# Side-chain substitutions in a nanobody designed against a TfoX/Sxy family protein

A binder at this site must pair nonpolar surface with nonpolar surface while accommodating the charges around it. The target, a TfoX/Sxy family protein from Pseudomonadota, presents helices bearing small aliphatic and aromatic residues, interspersed with arginines and bordered by acidic side chains. All structures and binding effects described here are computed estimates that only experiment could confirm.

Target sequence: MPRDPDAFSPGLVAALRHALDSRSDVEERQMFGCLCFMVDAKICLGVKREELLVRLPPARHDEFAEQPGVRELSPQGGMQGYFFIEPDGYARREQWEFWLGEALAYNPQARASPKRKPRAVRIDSED

Starting nanobody sequence: QVQLVETGGGLVQAGGSLRLSCAASGRGFSALYLAWFRQAPGTEREFVALISQDGSTKYADSVKGRFVISRDNDKNMAYLQMNSLKSEDTAIYYCGAAFFLYNLRKFDPDDFSYWGQGTQVTVSS

Predicted structure:
Amino acid sequence: MPRDPDAFSPGLVAALRHALDSRSDVEERQMFGCLCFMVDAKICLGVKREELLVRLPPARHDEFAEQPGVRELSPQGGMQGYFFIEPDGYARREQWEFWLGEALAYNPQARASPKRKPRAVRIDSED
Amino acid sequence: QVQLVETGGGLVQAGGSLRLSCAASGRGFSALYLAWFRQAPGTEREFVALISQDGSTKYADSVKGRFVISRDNDKNMAYLQMNSLKSEDTAIYYCGAAFFLYNLRKFDPDDFSYWGQGTQVTVSS
Repeated sequence: MPRDPDAFSPGLVAALRHALDSRSDVEERQMFGCLCFMVDAKICLGVKREELLVRLPPARHDEFAEQPGVRELSPQGGMQGYFFIEPDGYARREQWEFWLGEALAYNPQARASPKRKPRAVRIDSED
Repeated sequence: QVQLVETGGGLVQAGGSLRLSCAASGRGFSALYLAWFRQAPGTEREFVALISQDGSTKYADSVKGRFVISRDNDKNMAYLQMNSLKSEDTAIYYCGAAFFLYNLRKFDPDDFSYWGQGTQVTVSS
């Protein structure tokens, strides 16, 4: 059975929205079964069920992969630096601040995502 | 996913006591913030008490000194001991939980991820 469409923890979503609410360059997109927070049009943070998605420097991938409560997003080939953090790894405030800080610090250097398709090109009813 | 079930509600005389229980199932109980909220007819769900992962607690002013929240991580249980009950304590009491709360000064029901079905507490004069 595919995952429940409501499988994004409301508390986690609310926390990320709050953390990013002073920014004007944030967009939410669903992809890879996650609710992704795009910052400057690049994946930065996200939510899947009760797990926190973070995008971190690929050069430090092996370093982060060794931390407790961390698993790779890891479709093989090209998703280095993407991790899911289990609740035990983000539930304390200092853990939360660490992961968000690392993801936001990396975001300016992150590779730009493919440009979004033009909004006006819609397939099913042309809008 | 976390599932929560409240028990222990009932009818009690003013001045009496009740103990509510919240049984949790699923992973990660020790990482949860756990809270009790209550809702009287015609009102919004209101904060009662919170216990953090480290055992620290917070209470609504209306219940301080009368209610005690606690947790038992070995049994995946949270409790609300309610003493010196008043008629204005009549409400449906809900157990709520979240793995992270960004605001530890004010607790909004919308910031909690998991809820029980509620248990009725009725305090008669």

Numbering is sequential along each chain and follows no antibody scheme. In the starting model, the nanobody's CDR3 supplies most of the interface, with F99, F100 and Y102 resting against the target and L101 and S113 forming hydrogen bonds. Q53 in CDR2 and Q1 in the framework add further hydrogen bonds. Each round is compared with the working design, the best sequence up to that point.

## 1. D110→E

The CDR3 substitution D110→E is computed to be essentially neutral, and the working design keeps D110. Aspartate and glutamate both make only marginal contact with target P10, so the extra methylene preserves the charge without finding a new partner. Elsewhere, nanobody A31 settles against target P87, with no evident benefit.

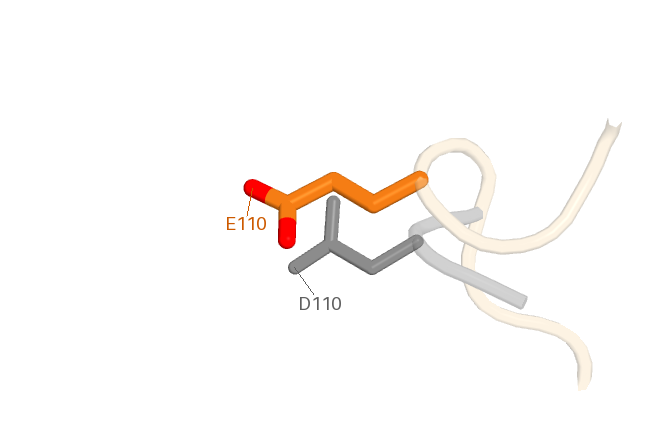
Close-up of D110→E, with the old side chain in gray and the new one in orange; target residues, blue in these close-ups, are too distant to appear here. These views use one predicted model apiece and draw its polar contacts as dashes; the text follows the consensus of the predictions, so the two can differ.

## 2. L104→R

L104→R, also in CDR3, is predicted to weaken binding greatly. The leucine lies at the edge of the interface, just reaching target R93, whereas the arginine variant cannot be placed reliably on the target. Repulsion between neighboring positive charges may contribute, but without a dependable model this remains an inference. L104 is retained.

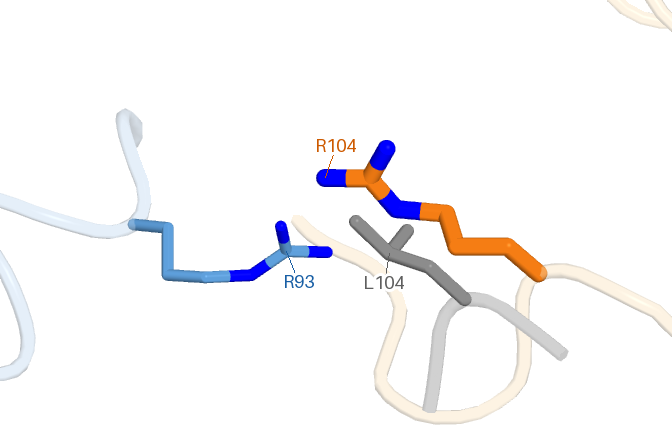
Close-up of L104→R with target R93.

## 3. F99→I

With F99→I in CDR3, the design is far inferior by the score. The phenyl ring of F99 lies against target E50, P87 and Y90, and its replacement leaves the binding orientation uncertain. Isoleucine is still hydrophobic, but it is shorter and branches close to the backbone. It probably cannot reproduce the flat face that suits proline and tyrosine rings, and F99 stays.

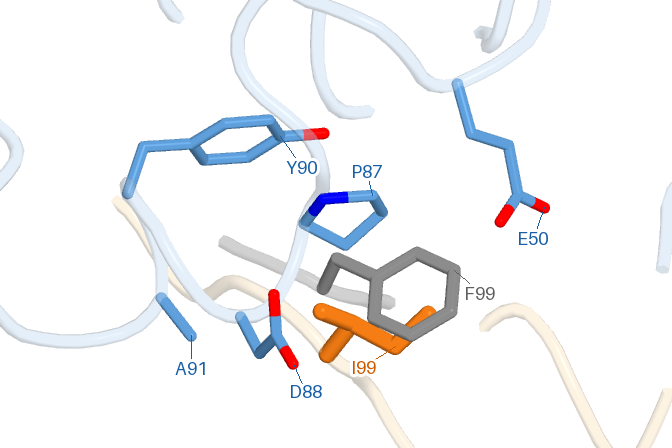
Close-up of F99→I with target E50, P87, D88, Y90 and A91.

## 4. L101→F

Introducing L101→F in CDR3 is computed to be strongly unfavorable. L101 hydrogen-bonds to target R93 through its backbone, and the variant yields no trustworthy complex. Phenylalanine has the same backbone atoms, so that contact alone does not explain the loss. The larger side chain may disturb the loop conformation that presents them. The working design is unchanged.

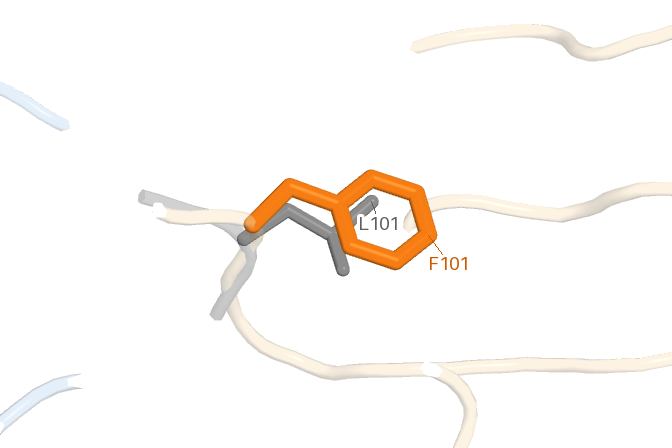
Close-up of L101→F, with no target residue near enough to be drawn.

## 5. A31→F

In CDR1, A31→F is predicted to weaken binding substantially. The alanine methyl group grazes target D88 and A91, while the phenylalanine variant has no well-defined placement. A light contact does not necessarily mean that there is space to fill, and a ring here may crowd the target helix or press against the D88 carboxylate. Alanine is kept.

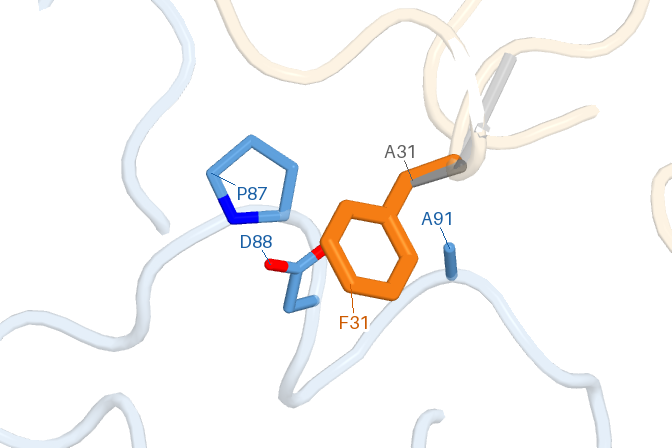
A31→F laid onto the earlier design's pose, with target P87, D88 and A91.

## 6. D111→V

The CDR3 variant D111→V is markedly inferior by the score and is set aside. D111 only skims target G11 and A14, and with valine the complex is no longer modelled with confidence. Those small nonpolar neighbors might seem to suit a hydrophobic residue. The aspartate may instead matter for the shape or solvation of the loop, which its target contacts would not reveal.

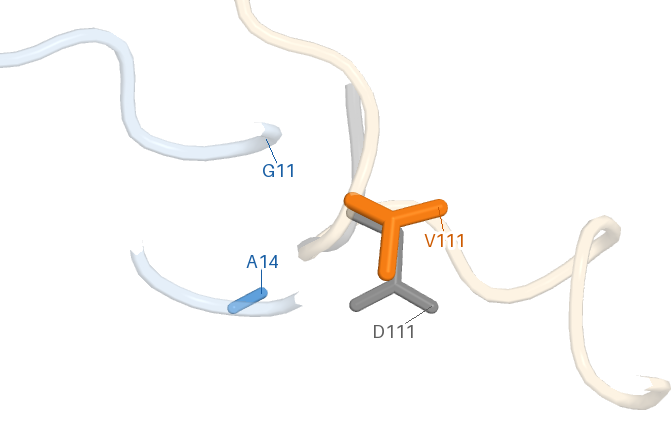
D111→V laid onto the earlier design's pose, with target G11 and A14.

## 7. F112→V

A large predicted loss of binding follows F112→V in CDR3. F112 has only a slight contact with target P10, yet the valine variant lacks a reliable binding geometry. An aromatic residue near the end of CDR3 often packs against the nanobody's own framework, so shrinking it could remove support from the loop. F112 remains in place.

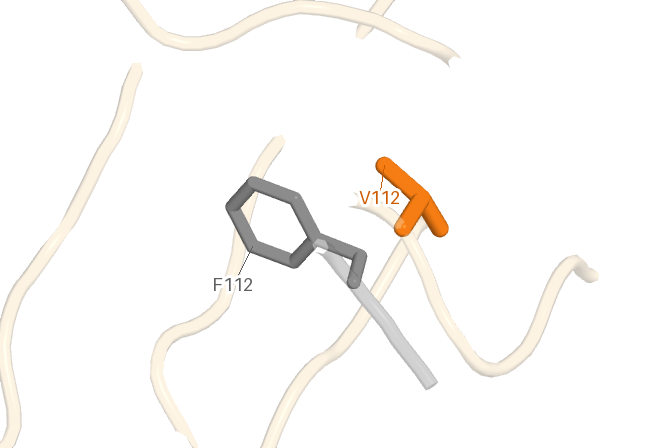
Close-up of F112→V, with no target residue within drawing range.

## 8. Q53→F

Q53→F, in CDR2, is computed to be highly unfavorable. The glutamine side chain hydrogen-bonds to the backbone of target A91, and no dependable arrangement emerges after the substitution. Phenylalanine cannot form that bond and adds rigid bulk beside a polar backbone group. Either effect could account for the result, and Q53 is preserved.

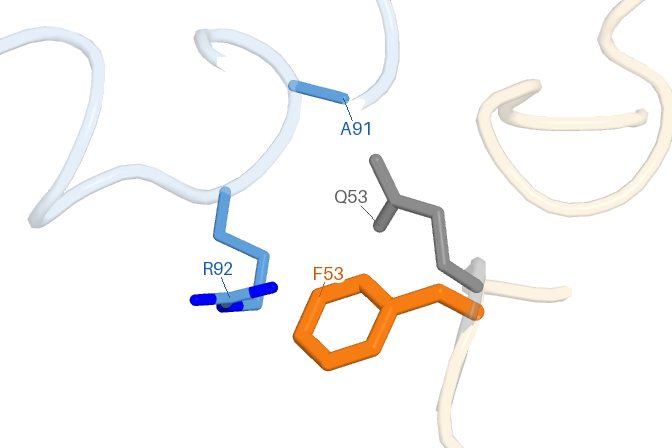
Q53→F laid onto the earlier design's pose, with target A91 and R92.

## 9. D111→L

Returning to CDR3, D111→L is predicted to weaken binding sharply and is not adopted. The faint contacts of aspartate with target G11 and A14 give way to an unresolved interface. Leucine, unlike valine, does not branch at the β-carbon, so such branching cannot be the common cause. Loss of the polar, negatively charged group is a more consistent interpretation.

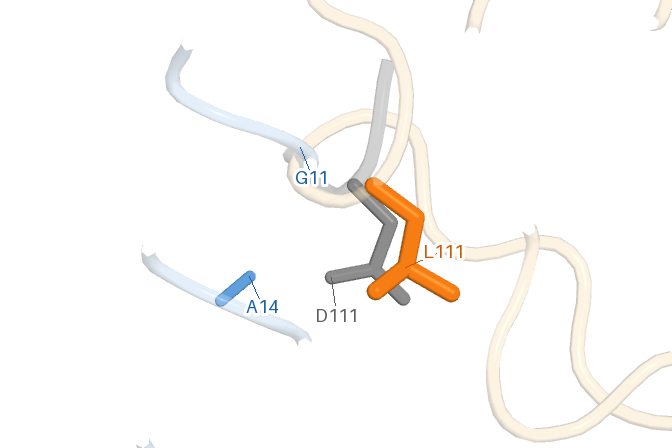
D111→L laid onto the earlier design's pose, with target G11 and A14.

## 10. L104→I

By the score, the CDR3 substitution L104→I is far inferior to the working design, which keeps leucine. The light contact with target R93 cannot be followed into the variant, whose placement is uncertain. Isoleucine is an uncharged isomer of leucine, so the repulsion suggested for arginine cannot be a general explanation. The position appears sensitive to side-chain shape.

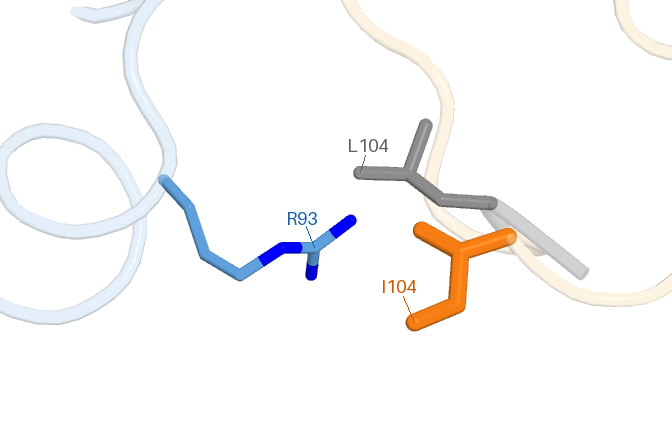
L104→I laid onto the earlier design's pose, with target R93.

## 11. L101→R

For L101→R in CDR3, the computed effect is severely unfavorable, and leucine again stays. No credible complex is obtained in which to check the backbone hydrogen bond to target R93. Arginine and phenylalanine differ greatly in polarity, but both are larger than leucine. Their shared outcome suggests that a compact aliphatic side chain helps to position this stretch of the loop.

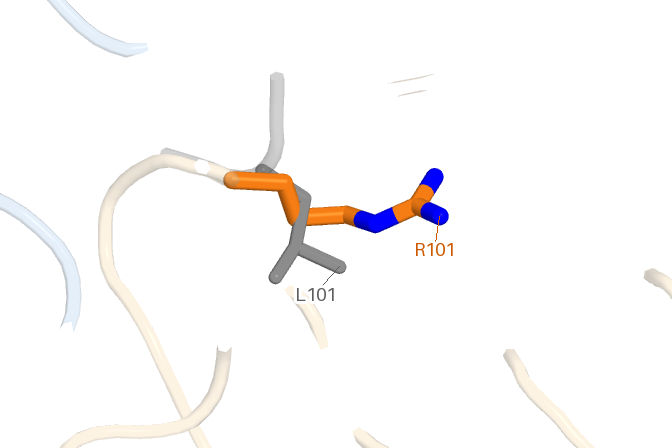
L101→R laid onto the earlier design's pose, with no target residue close enough to show.

## 12. L104→Y

Binding is predicted to be much weaker with L104→Y in CDR3, so the substitution is dropped. Tyrosine could in principle stack against target R93, which leucine only brushes, but the variant adopts no convincing orientation. Charged, isomeric and aromatic replacements all fare poorly here. Leucine may fit the folded loop in a way that its modest target contact does not convey.

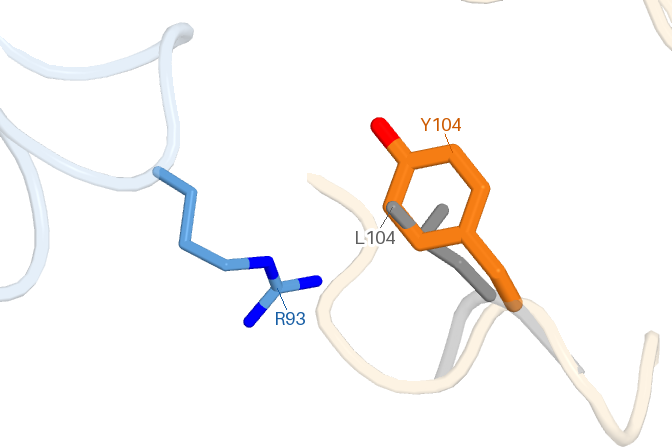
L104→Y laid onto the earlier design's pose, with target R93.

## 13. A98→T

A98→T, near the start of CDR3, is computed to be strongly favorable and enters the working design. Alanine has no persistent contact with the target, whereas threonine just reaches target G11. So slight a contact hardly explains so large a gain. The β-branched side chain may steady the backbone leading into nanobody F99 and F100, or fill a small gap beside the glycine.

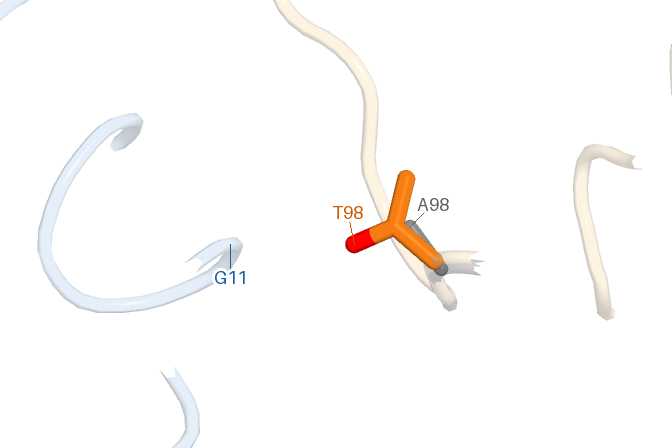
Close-up of A98→T with target G11.

## 14. Y102→F

Against the working design, which now contains T98, Y102→F in CDR3 is greatly inferior by the score. Tyrosine nestles against target A14, A15 and H18, while the phenylalanine variant gives no secure model of the complex. Only the hydroxyl group is removed, and no specific hydrogen bond is identified for it. It may nevertheless suit the partly polar surroundings of H18. Y102 is retained.

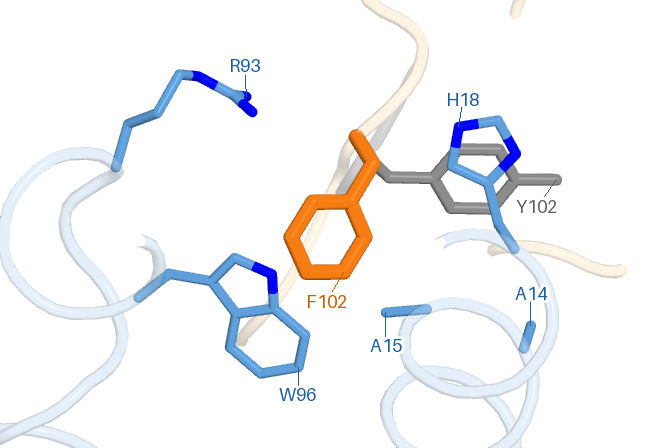
Close-up of Y102→F with target A14, A15, H18, R93 and W96.

## 15. G28→S

The CDR1 substitution G28→S is predicted to strengthen binding and is carried forward alongside T98. Glycine makes no lasting target contact, but serine forms a hydrogen bond to target D88. A small hydroxyl side chain suits a carboxylate, and replacing glycine may also restrain the loop. Nanobody L104 loses the packing against target R93 that it has in the preceding working design, but the net computed effect is favorable.

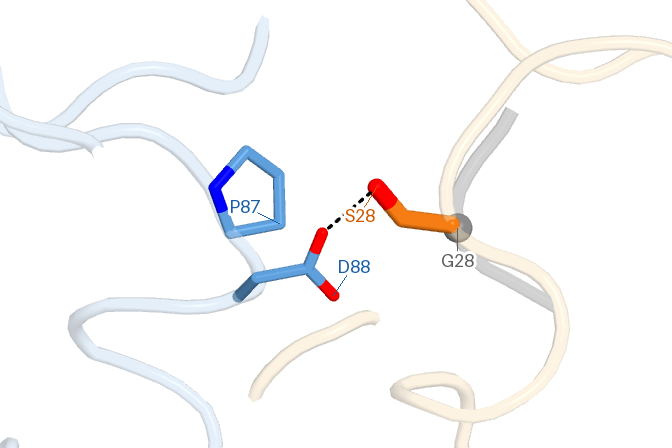
Close-up of G28→S with target P87 and D88.

## What the predictions favor at this site

The best design overall combines A98→T and G28→S. It is far superior to the starting nanobody by the score, and its interface is modelled with confidence.

Final nanobody sequence: QVQLVETGGGLVQAGGSLRLSCAASGRSFSALYLAWFRQAPGTEREFVALISQDGSTKYADSVKGRFVISRDNDKNMAYLQMNSLKSEDTAIYYCGATFFLYNLRKFDPDDFSYWGQGTQVTVSS

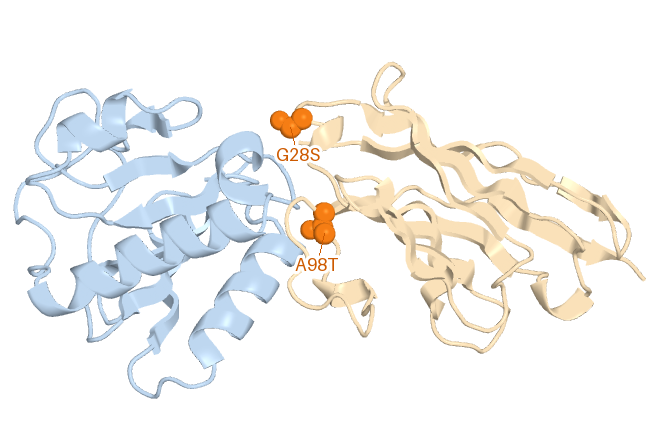
The whole final complex, with the target in pale blue, the nanobody in pale orange and the side chains that differ from the start as orange spheres.

The predictions favor an aromatic CDR3 core. Nanobody F99 covers target E50, P87 and Y90, F100 lies against A15, R93 and W96, and Y102 meets A14, A15 and H18. The substitutions support a ring at position 99 and the tyrosine hydroxyl at 102, while the role of F100 rests on its modelled contacts alone.

Around this core, the models favor polar groups matched to nearby partners. Nanobody S28 bonds to target D88, Q53 to the A91 backbone, and S113 to S9 and the G11 backbone. The backbones of nanobody L101 and Q1 engage target R93 and E50, respectively, and Q1 also rests against target D6. Nanobody R27 forms salt bridges with target E50, E51 and E86 in the final model, which suggests that a positive charge suits this acidic patch, although that position is not varied here.

The computed gains come from slightly enlarging small residues with no steady target contact, giving threonine at nanobody position 98 and serine at 28, while position 110 accepts either acidic residue. The predictions argue against phenylalanine at 31 or 53, aliphatic replacements for D111, shrinking F112, and exchanging the leucines at 101 and 104 for the residues tried. Several of these positions make little contact with the target, so a sparse contact is no assurance that a residue can be freely replaced.